# An antibody Fv against an Spx/MgsR family regulator

A cysteine, lying in a loop just ahead of a helix, distinguished the binding site on this Spx/MgsR family transcriptional regulator from Alkalimonas. Elsewhere the site mixed arginines and lysines with polar and hydrophobic side chains.

Target sequence: MITLYGIPNCDTIKKARRWLEQQQEPYQFIDYREQPLGKEQLQAAIEELGYDKVLNNRSTTYRQLPATDKDKLNSSKALQLLLQHPTLIKRPLLHCSLGYRVGFSEASYQQLLEQLA

Starting Fv: VH: EVQLVESGGGLVQPGGSLRLSCAASGFTFSDYDMNWVRQAPGKGLEWVGEILSEIEGYTTHYAESVKGRFTISRDDSKNSLYLQMNSLKTEDTAVYYCARDGYNSDGSDGPPDEQMPWGQGTTVTVSS VL: DIVMTQTPLSLSVTPGQPASISCKSSQSLVDSLGTTWLNWVLQKPGQSPQRLIYEVSKRVSGVPDRFSGSGSGTDFTLKISRVEAEDVGVYYCMQLKPYWTFGQGTKLEIK

Predicted structure:
């Protein structure tokens, strides 16, 4: 079972969902503004991918955070930031039996589906 | 493809007001932070301010030189960005550009979508 | 506020010769994840600005490889290995950490 986390109006989320539907791949979508990811889920994603992969530093919100929130950034601080500001999670966040992925490209998702088969 | 078109420039006296518009097309406007940048005659580029995307809460920020006098707004249903300029000064004379942030709000790791697109500008002249 | 200082402010170059533009920031442009928020922008005569280089050294699609960016922290350089007539214009370094700040610009002319 593939689970996608994100924000439904986001262009990249629409592209990912459309591609999976065209492949006839079942998936569940969760809007993380309505159903926030829990601490255990985010911690698992950070441990597998690294906080630098999960955290969206291209967001203006991130760049404007106080320096004390970003000073000596590590997995623990990143987890706290992501729990407080879900929009800082790179979209889409994908979870399946093979673990976590962030972002969308047709090549990466095709590779994932081949590995799941 | 991606286009930004400014309008509403003109001649105005000091103390007056003017509203600029920027019409966007060719991209999902609501995904992007938008910026205003100005260029006085014979001078360099100066950032005026920004309005963040819907996902980032539509927060606005302004350069100190315009804070309290200028207001940035957007209407995502019309793909439009606005700059309301009040209490205009001769120093506000410039070509005004709207510019899209080169990054969308999703945190994509690839190259930014296209160039960081700018409009062609609209001229504001503040003169007695 | 972050101040961006460019040198030189004007540059006159014989076609085919190299050009080099320096940019210094008053604060480090490196964020806590290692990204350096420095762009180079070109404004050709009569045109609006366009981005050439992002994140110090990465060329925007379609930008010729004679343009290269380098630097770290607070000191950055744009190089053009062989200047061509179409390269004339004003070059700005620009930071986005988090608000936009431009250098003064460097006007490149053909001699």
């Amino acid at each position: 079972m593939i689970t996608l986390y994100g924000i439904p109006n986001c262009d990249t989320i629409k592209k990912a969902r459309r591609w999976l539907e065209q492949q006839q791949e079942p998936y569940q979508f969760i809007d993380y503004r309505e159903q926030p990811l829990g601490k255990e889920q985010l911690q698992a994603a950070i441990e597998e991918l690294g906080y630098d992969k999960v955290l969206n530093n291209r967001s203006t919100t991130y760049r404007q955070l106080p320096a004390t929130d970003k000073d000596k950034l590590n997995s623990s601080k990143a987890l706290q930031l992501l729990l407080q500001h879900p929009t800082l999670i790179k979209r889409p966040l994908l979870h399946c039996s093979l673990g976590y992925r962030v972002g969308f490209s047709e090549a990466s998702y095709q590779q994932l589906l081949e590995q799941l088969a | 493809e991606v286009q930004l078109v400014e309008s509403g420039g003109g001649l105005v006296q000091p103390g007056g007001s003017l509203r600029l518009s920027c019409a966007a097309s060719g991209f999902t406007f609501s995904d992007y932070d938008m910026n205003w940048v100005r260029q006085a005659p014979g001078k360099g580029l100066e950032w005026v301010g920004e309005i963040l995307s819907e996902i980032e809460g539509y927060t606005t920020h302004y350069a100190e030189s315009v804070k309290g006098r200028f207001t940035i707004s957007r209407d995502d249903s019309k793909n439009s960005l606005y700059l309301q300029m009040n209490s205009l000064k001769t120093e506000d004379t410039a070509v005004y550009y709207c510019a899209r942030d080169g990054y969308n709000s999703d945190g994509s790791d690839g190259p930014p979508d296209e160039q960081m697109p700018w409009g062609q500008g609209t001229t504001v002249t503040v003169s007695s | 506020d972050i101040v961006m200082t460019q040198t030189p402010l004007s540059l006159s170059v014989t076609p085919g010769q190299p050009a080099s533009i320096s940019c210094k920031s008053s604060q480090s442009l490196v964020d806590s994840l290692g990204t350096t928020w420095l762009n180079w922008v070109l404004q050709k005569p009569g045109q609006s600005p366009q981005r050439l280089i992002y994140e110090v050294s990465k060329r925007v699609s379609g930008v010729p490889d004679r343009f290269s960016g380098s630097g770290s922290g607070t000191d950055f350089t744009l190089k053009i290995s062989r200047v061509e007539a179409e390269d004339v214009g004003v070059y700005y370094c620009m930071q986005l950490k988090p608000y936009w700040t431009f250098g003064q610009g460097t006007k490149l002319e053909i001699k």

All structures were computed, and every effect on binding was judged from a modelled interface, not measured. Antibody residues carry the prefix HC (heavy chain) or LC (light chain) and are numbered sequentially along each chain. Residues without a prefix belong to the target.

## 1. HC D31S and HC D101E

The mutant combining HC D31S in CDR-H1 with HC D101E in CDR-H3 was predicted to bind about as well as the start. HC D31 had hydrogen-bonded to the backbone of D11, close to that residue's own negative charge. Serine removed the like-charge pairing and bonded to the backbone of N9, but HC T28 stopped packing against D11. The longer HC E101 kept the salt bridge to R63. Gains and losses may have cancelled, and the starting design remained the current lead.

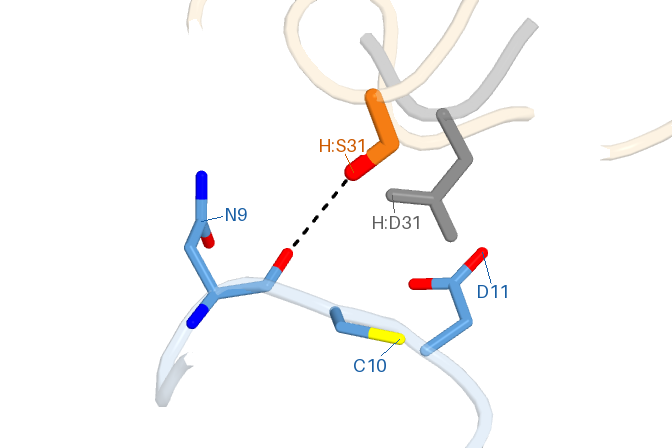
HC D31S beside N9, C10 and D11, with the old side chain gray, the new one orange and target residues blue. Only one of the repeated predictions is pictured each time, with dashes for its possible hydrogen bonds; the description keeps to bonds found in a majority of the models.

## 2. LC W37F

LC W37F, in CDR-L1, was expected to enhance affinity. Tryptophan had rested against N57, R58 and R63, whereas phenylalanine touched only the arginines. Nearby, LC L96 replaced LC P98 against R63, and farther off HC E56 engaged T87. The smaller ring probably offered the arginines a flat surface with less crowding. This mutant became the current lead.

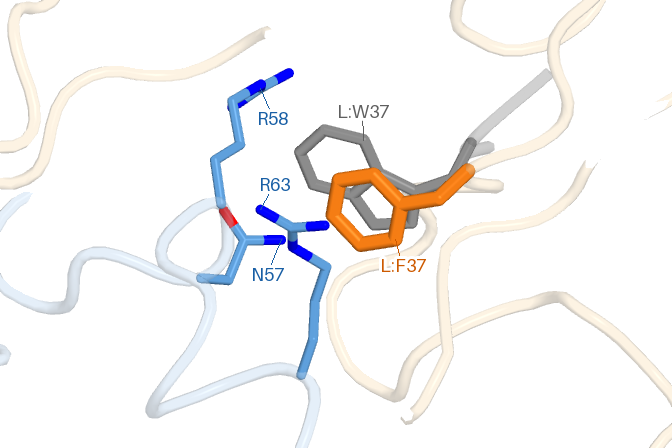
LC W37F with N57, R58 and R63.

## 3. HC G107H and LC L33V

Pairing HC G107H in CDR-H3 with LC L33V in CDR-L1 gave a mutant that came out behind in the prediction. Histidine lay against K90, which glycine had only grazed. The shorter valine kept N57 and L73 and picked up Y62, but no longer reached the helical residues Y51 and D52. Its neighbours LC D31 and LC S32 lost hydrogen bonds to N57 and Y62, respectively. A looser CDR-L1 was a plausible cause, though neither swap was tested alone. Both were dropped.

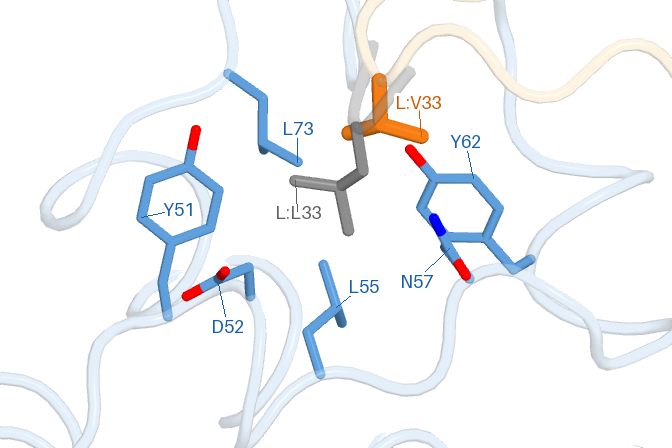
LC L33V among Y51, D52, L55, N57, Y62 and L73.

## 4. LC S32I

The CDR-L1 swap LC S32I was predicted to be deleterious. Serine had hydrogen-bonded to Y62 and the backbone of K70. Isoleucine, lacking a hydroxyl, merely brushed them, and the bond from LC D31 to N57 also disappeared. The position seemed to suit a small polar group, and serine stayed.

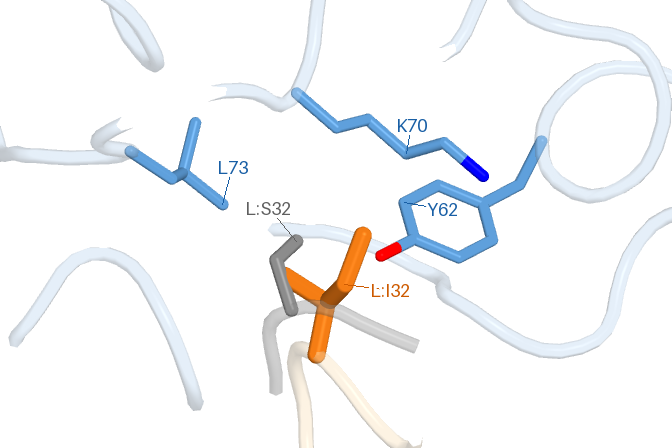
LC S32I near Y62, K70 and L73.

## 5. HC D101S and LC L96K

With HC D101S in CDR-H3 and LC L96K in CDR-L3, the Fv was expected to be a weaker binder. Both positions faced the helical residue R63. Serine gave up the salt bridge, while lysine exchanged leucine's packing for a backbone hydrogen bond. The salt bridge between HC E54 and R33 was lost too. Removing an acid and adding a base beside an arginine probably spoiled the charge match. The current lead was unchanged.

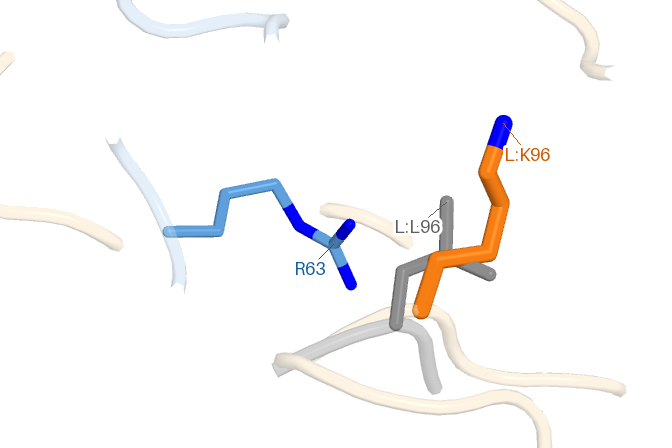
LC L96K beside R63.

## 6. LC D31N and LC L33F

The CDR-L1 double mutant LC D31N with LC L33F was predicted to bind worse. Phenylalanine retained leucine's contacts with Y51, D52, N57 and L73 and added L55 and Y62. Asparagine, however, failed to keep aspartate's hydrogen bond to N57. Losing a charged acceptor may have outweighed the broader packing, and the pair was set aside.

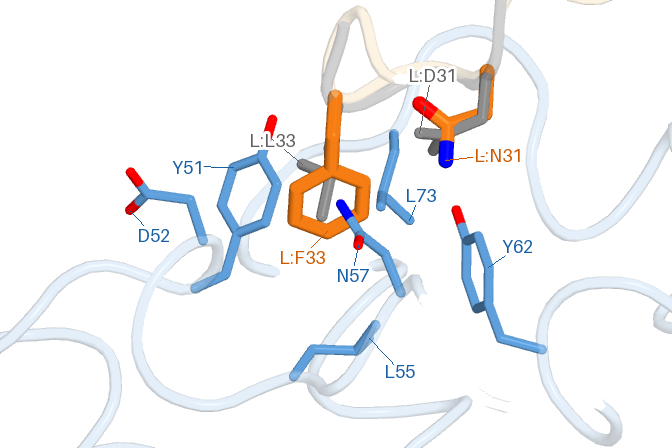
LC L33F and LC D31N with Y51, D52, L55, N57, Y62 and L73.

## 7. HC E54K

HC E54K, a charge reversal in CDR-H2, was expected to reduce affinity. Glutamate had formed a salt bridge with the loop residue R33, whereas lysine found no steady partner. No other contact changed, which pointed to the missing ion pair as the cause. The current lead kept its glutamate.

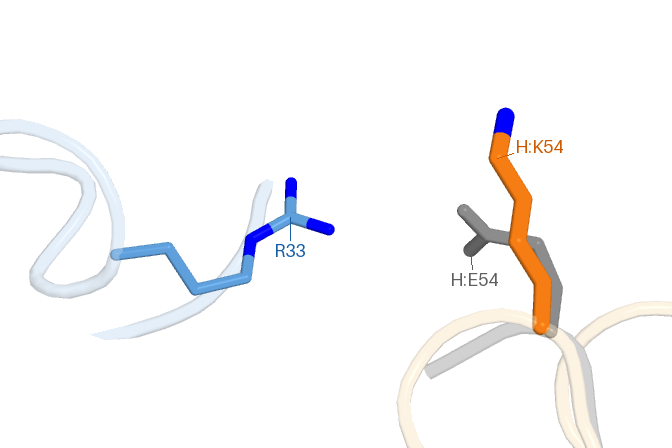
HC E54K near R33.

## 8. HC E56D and LC Y99D

Together, HC E56D in CDR-H2 and LC Y99D in CDR-L3 were predicted to be neutral. The shorter HC D56 still hydrogen-bonded to T61 and T87, although it no longer packed against T87. At Q64, tyrosine's packing gave way to a hydrogen bond from LC D99, while HC H61 made contact and LC P98 lost its backbone bond. These looked like even trades, and neither swap was carried forward.

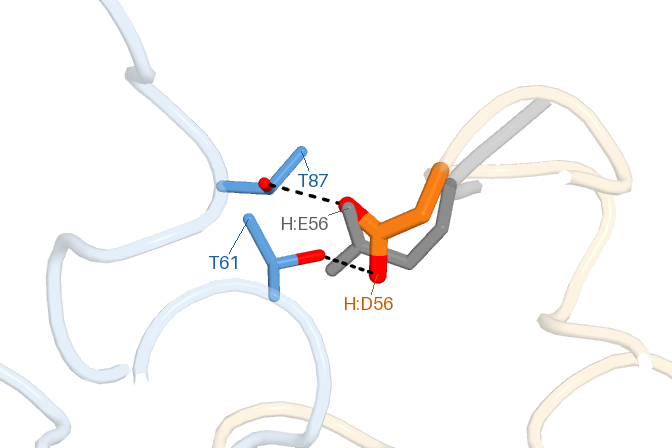
HC E56D with T61 and T87.

## 9. HC E56L and LC E55D

The mutant carrying HC E56L in CDR-H2 and LC E55D in CDR-L2 came out far behind in the prediction. Leucine still touched T87 but could not hydrogen-bond to it or to T61. LC D55 preserved the salt bridge to R58. The lost threonine bonds were the likelier explanation, especially as aspartate had kept them in mutant 8, but a cost from the shorter LC acid could not be excluded. The current lead stood.

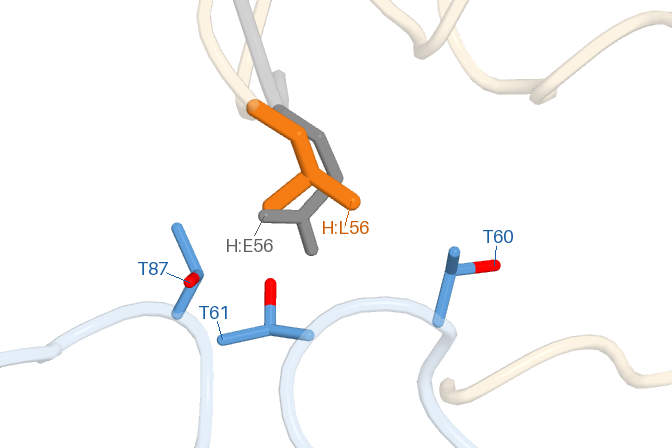
HC E56L beside T60, T61 and T87.

## 10. HC D106W and LC L33F

Combining HC D106W in CDR-H3 with LC L33F in CDR-L1 was predicted to be beneficial. Tryptophan surrendered aspartate's hydrogen bond to T12 but kept the packing against C10, T12 and R91, extended it to D11, and preserved the backbone pairing with R91. Phenylalanine again spread onto L55 and Y62, this time with LC D31 intact. Larger aromatic surfaces probably covered both patches more fully, though their contributions could not be separated. Both swaps entered the current lead.

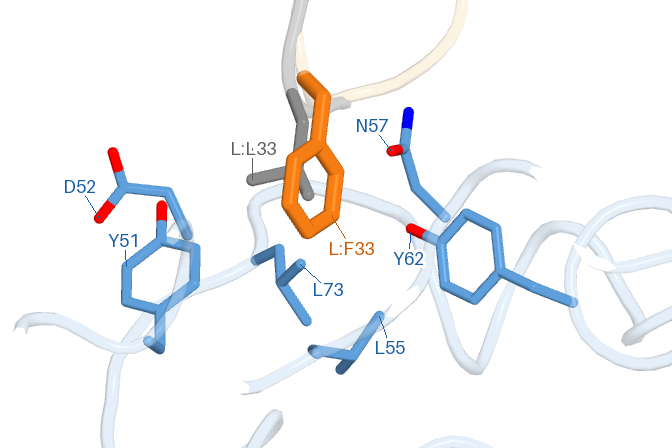
LC L33F among Y51, D52, L55, N57, Y62 and L73.

## 11. LC F37W

LC F37W, restoring tryptophan in CDR-L1, was predicted to bind far worse. The larger ring regained N57, and HC D101 acquired a hydrogen bond to T60. Meanwhile LC S32 lost its bond to the K70 backbone, LC P98 its bond to Q64, and HC T28 its packing against D11. Read with mutant 2, this suggested that extra bulk here unsettled the wider interface. Phenylalanine was retained.

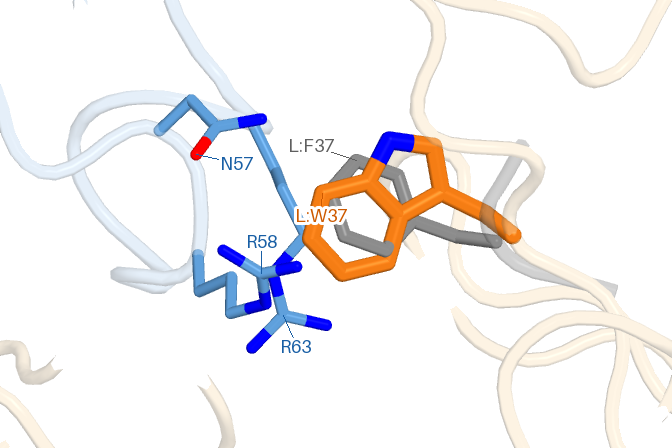
LC F37W with N57, R58 and R63.

## 12. LC F37T and LC L96V

LC F37T in CDR-L1 and LC L96V in CDR-L3 were together expected to reduce affinity sharply. Threonine lost the ring's contact with R58 and scarcely reached R63, while valine kept leucine's packing and backbone bond to R63. Hydrogen bonds from HC S105 to R91 and LC S32 to Y62 were also lost. LC position 37 therefore seemed to have a minimum useful size, although valine may have shared the blame. Neither swap was kept.

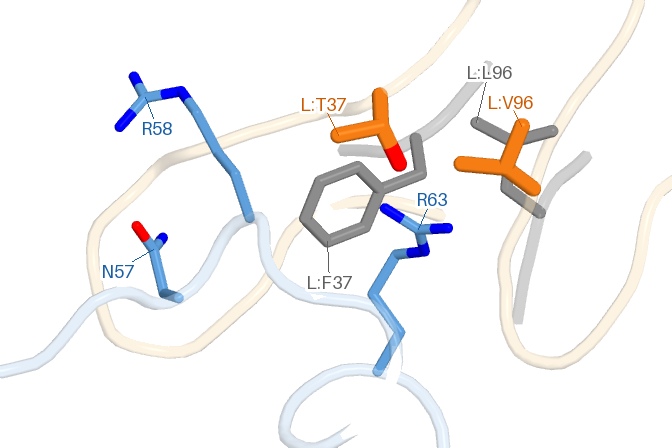
LC F37T and LC L96V near N57, R58 and R63.

## 13. HC Y103H and LC D31S

The Fv with HC Y103H in CDR-H3 and LC D31S in CDR-L1 was expected to be a much weaker binder. Tyrosine had leaned on R58 and aspartate had bonded to N57, but neither replacement held a steady contact. HC S105 also lost its hydrogen bonds to R91. Releasing adjacent residues of one target loop probably loosened the surrounding interface, and the mutant was dropped.

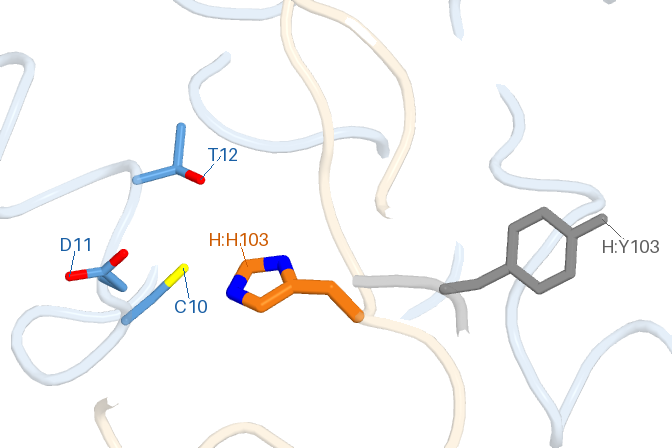
HC Y103H, with the old binder overlaid on the new pose and C10, D11 and T12 drawn.

## 14. HC D113N and LC V56A

HC D113N in CDR-H3, paired with LC V56A in CDR-L2, came out ahead in the prediction. Neither position touched the target steadily before or after. Elsewhere, hydrogen bonds from LC S32 to Y62 and LC P98 to Q64 disappeared, as did the packing of LC L96 against R63. The contacts did not explain the gain. Both swaps were carried forward.

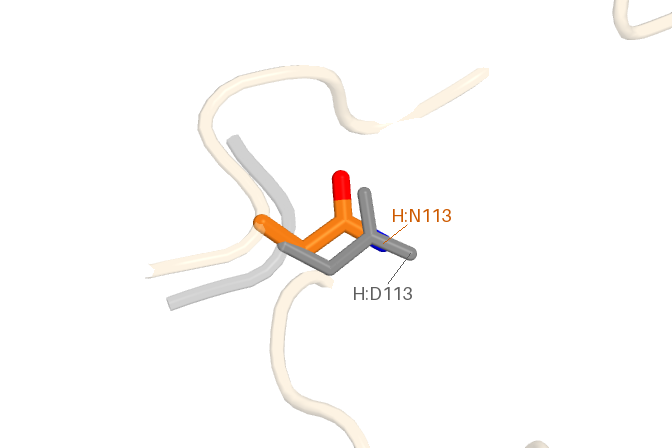
HC D113N, with no target residue close enough to be drawn.

## The resulting design and the site's preferences

Mutant 14 was the best overall and was predicted to bind far better than the start, with a confidently modelled interface. It carried HC D106W, HC D113N, LC L33F, LC W37F and LC V56A.

Final Fv: VH: EVQLVESGGGLVQPGGSLRLSCAASGFTFSDYDMNWVRQAPGKGLEWVGEILSEIEGYTTHYAESVKGRFTISRDDSKNSLYLQMNSLKTEDTAVYYCARDGYNSWGSDGPPNEQMPWGQGTTVTVSS VL: DIVMTQTPLSLSVTPGQPASISCKSSQSLVDSFGTTFLNWVLQKPGQSPQRLIYEASKRVSGVPDRFSGSGSGTDFTLKISRVEAEDVGVYYCMQLKPYWTFGQGTKLEIK

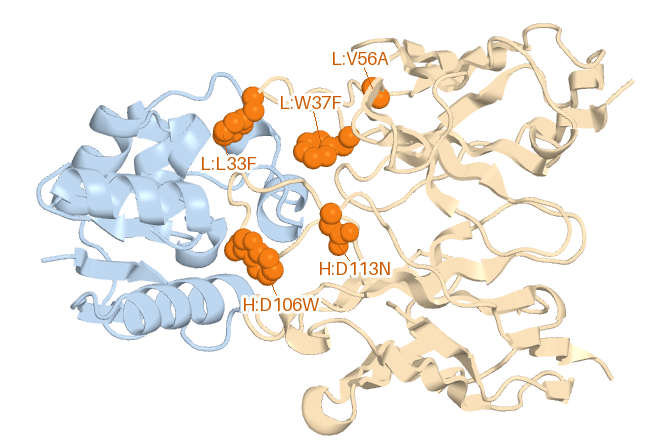
The final complex, with the target pale blue, the binder pale orange and side chains that differ from the start shown as orange spheres.

The predictions favored acids facing the target's basic residues: HC E54 at R33 most directly, and aspartate or glutamate at HC 101 for R63. The salt bridges from LC E55 to R58 and HC D109 to K90 fitted this pattern, though neither was tested by removal. The preferred designs also kept hydrogen-bonding groups, with an acid at HC 56 for T61 and T87, aspartate at LC 31 for N57, and a small serine at LC 32.

Among packing positions, the clearest predicted preference was phenylalanine at LC 37, against R58 and R63. Tryptophan at HC 106 beside C10 and phenylalanine at LC 33 were favored as a pair, as were the noncontacting HC N113 and LC A56. Support for HC Y103 against R58 likewise came only from a double mutant. The predictions argued against placing lysines opposite the arginines, replacing hydrogen-bonding side chains with aliphatic ones at LC 32 or HC 56, and making LC 37 either larger or much smaller.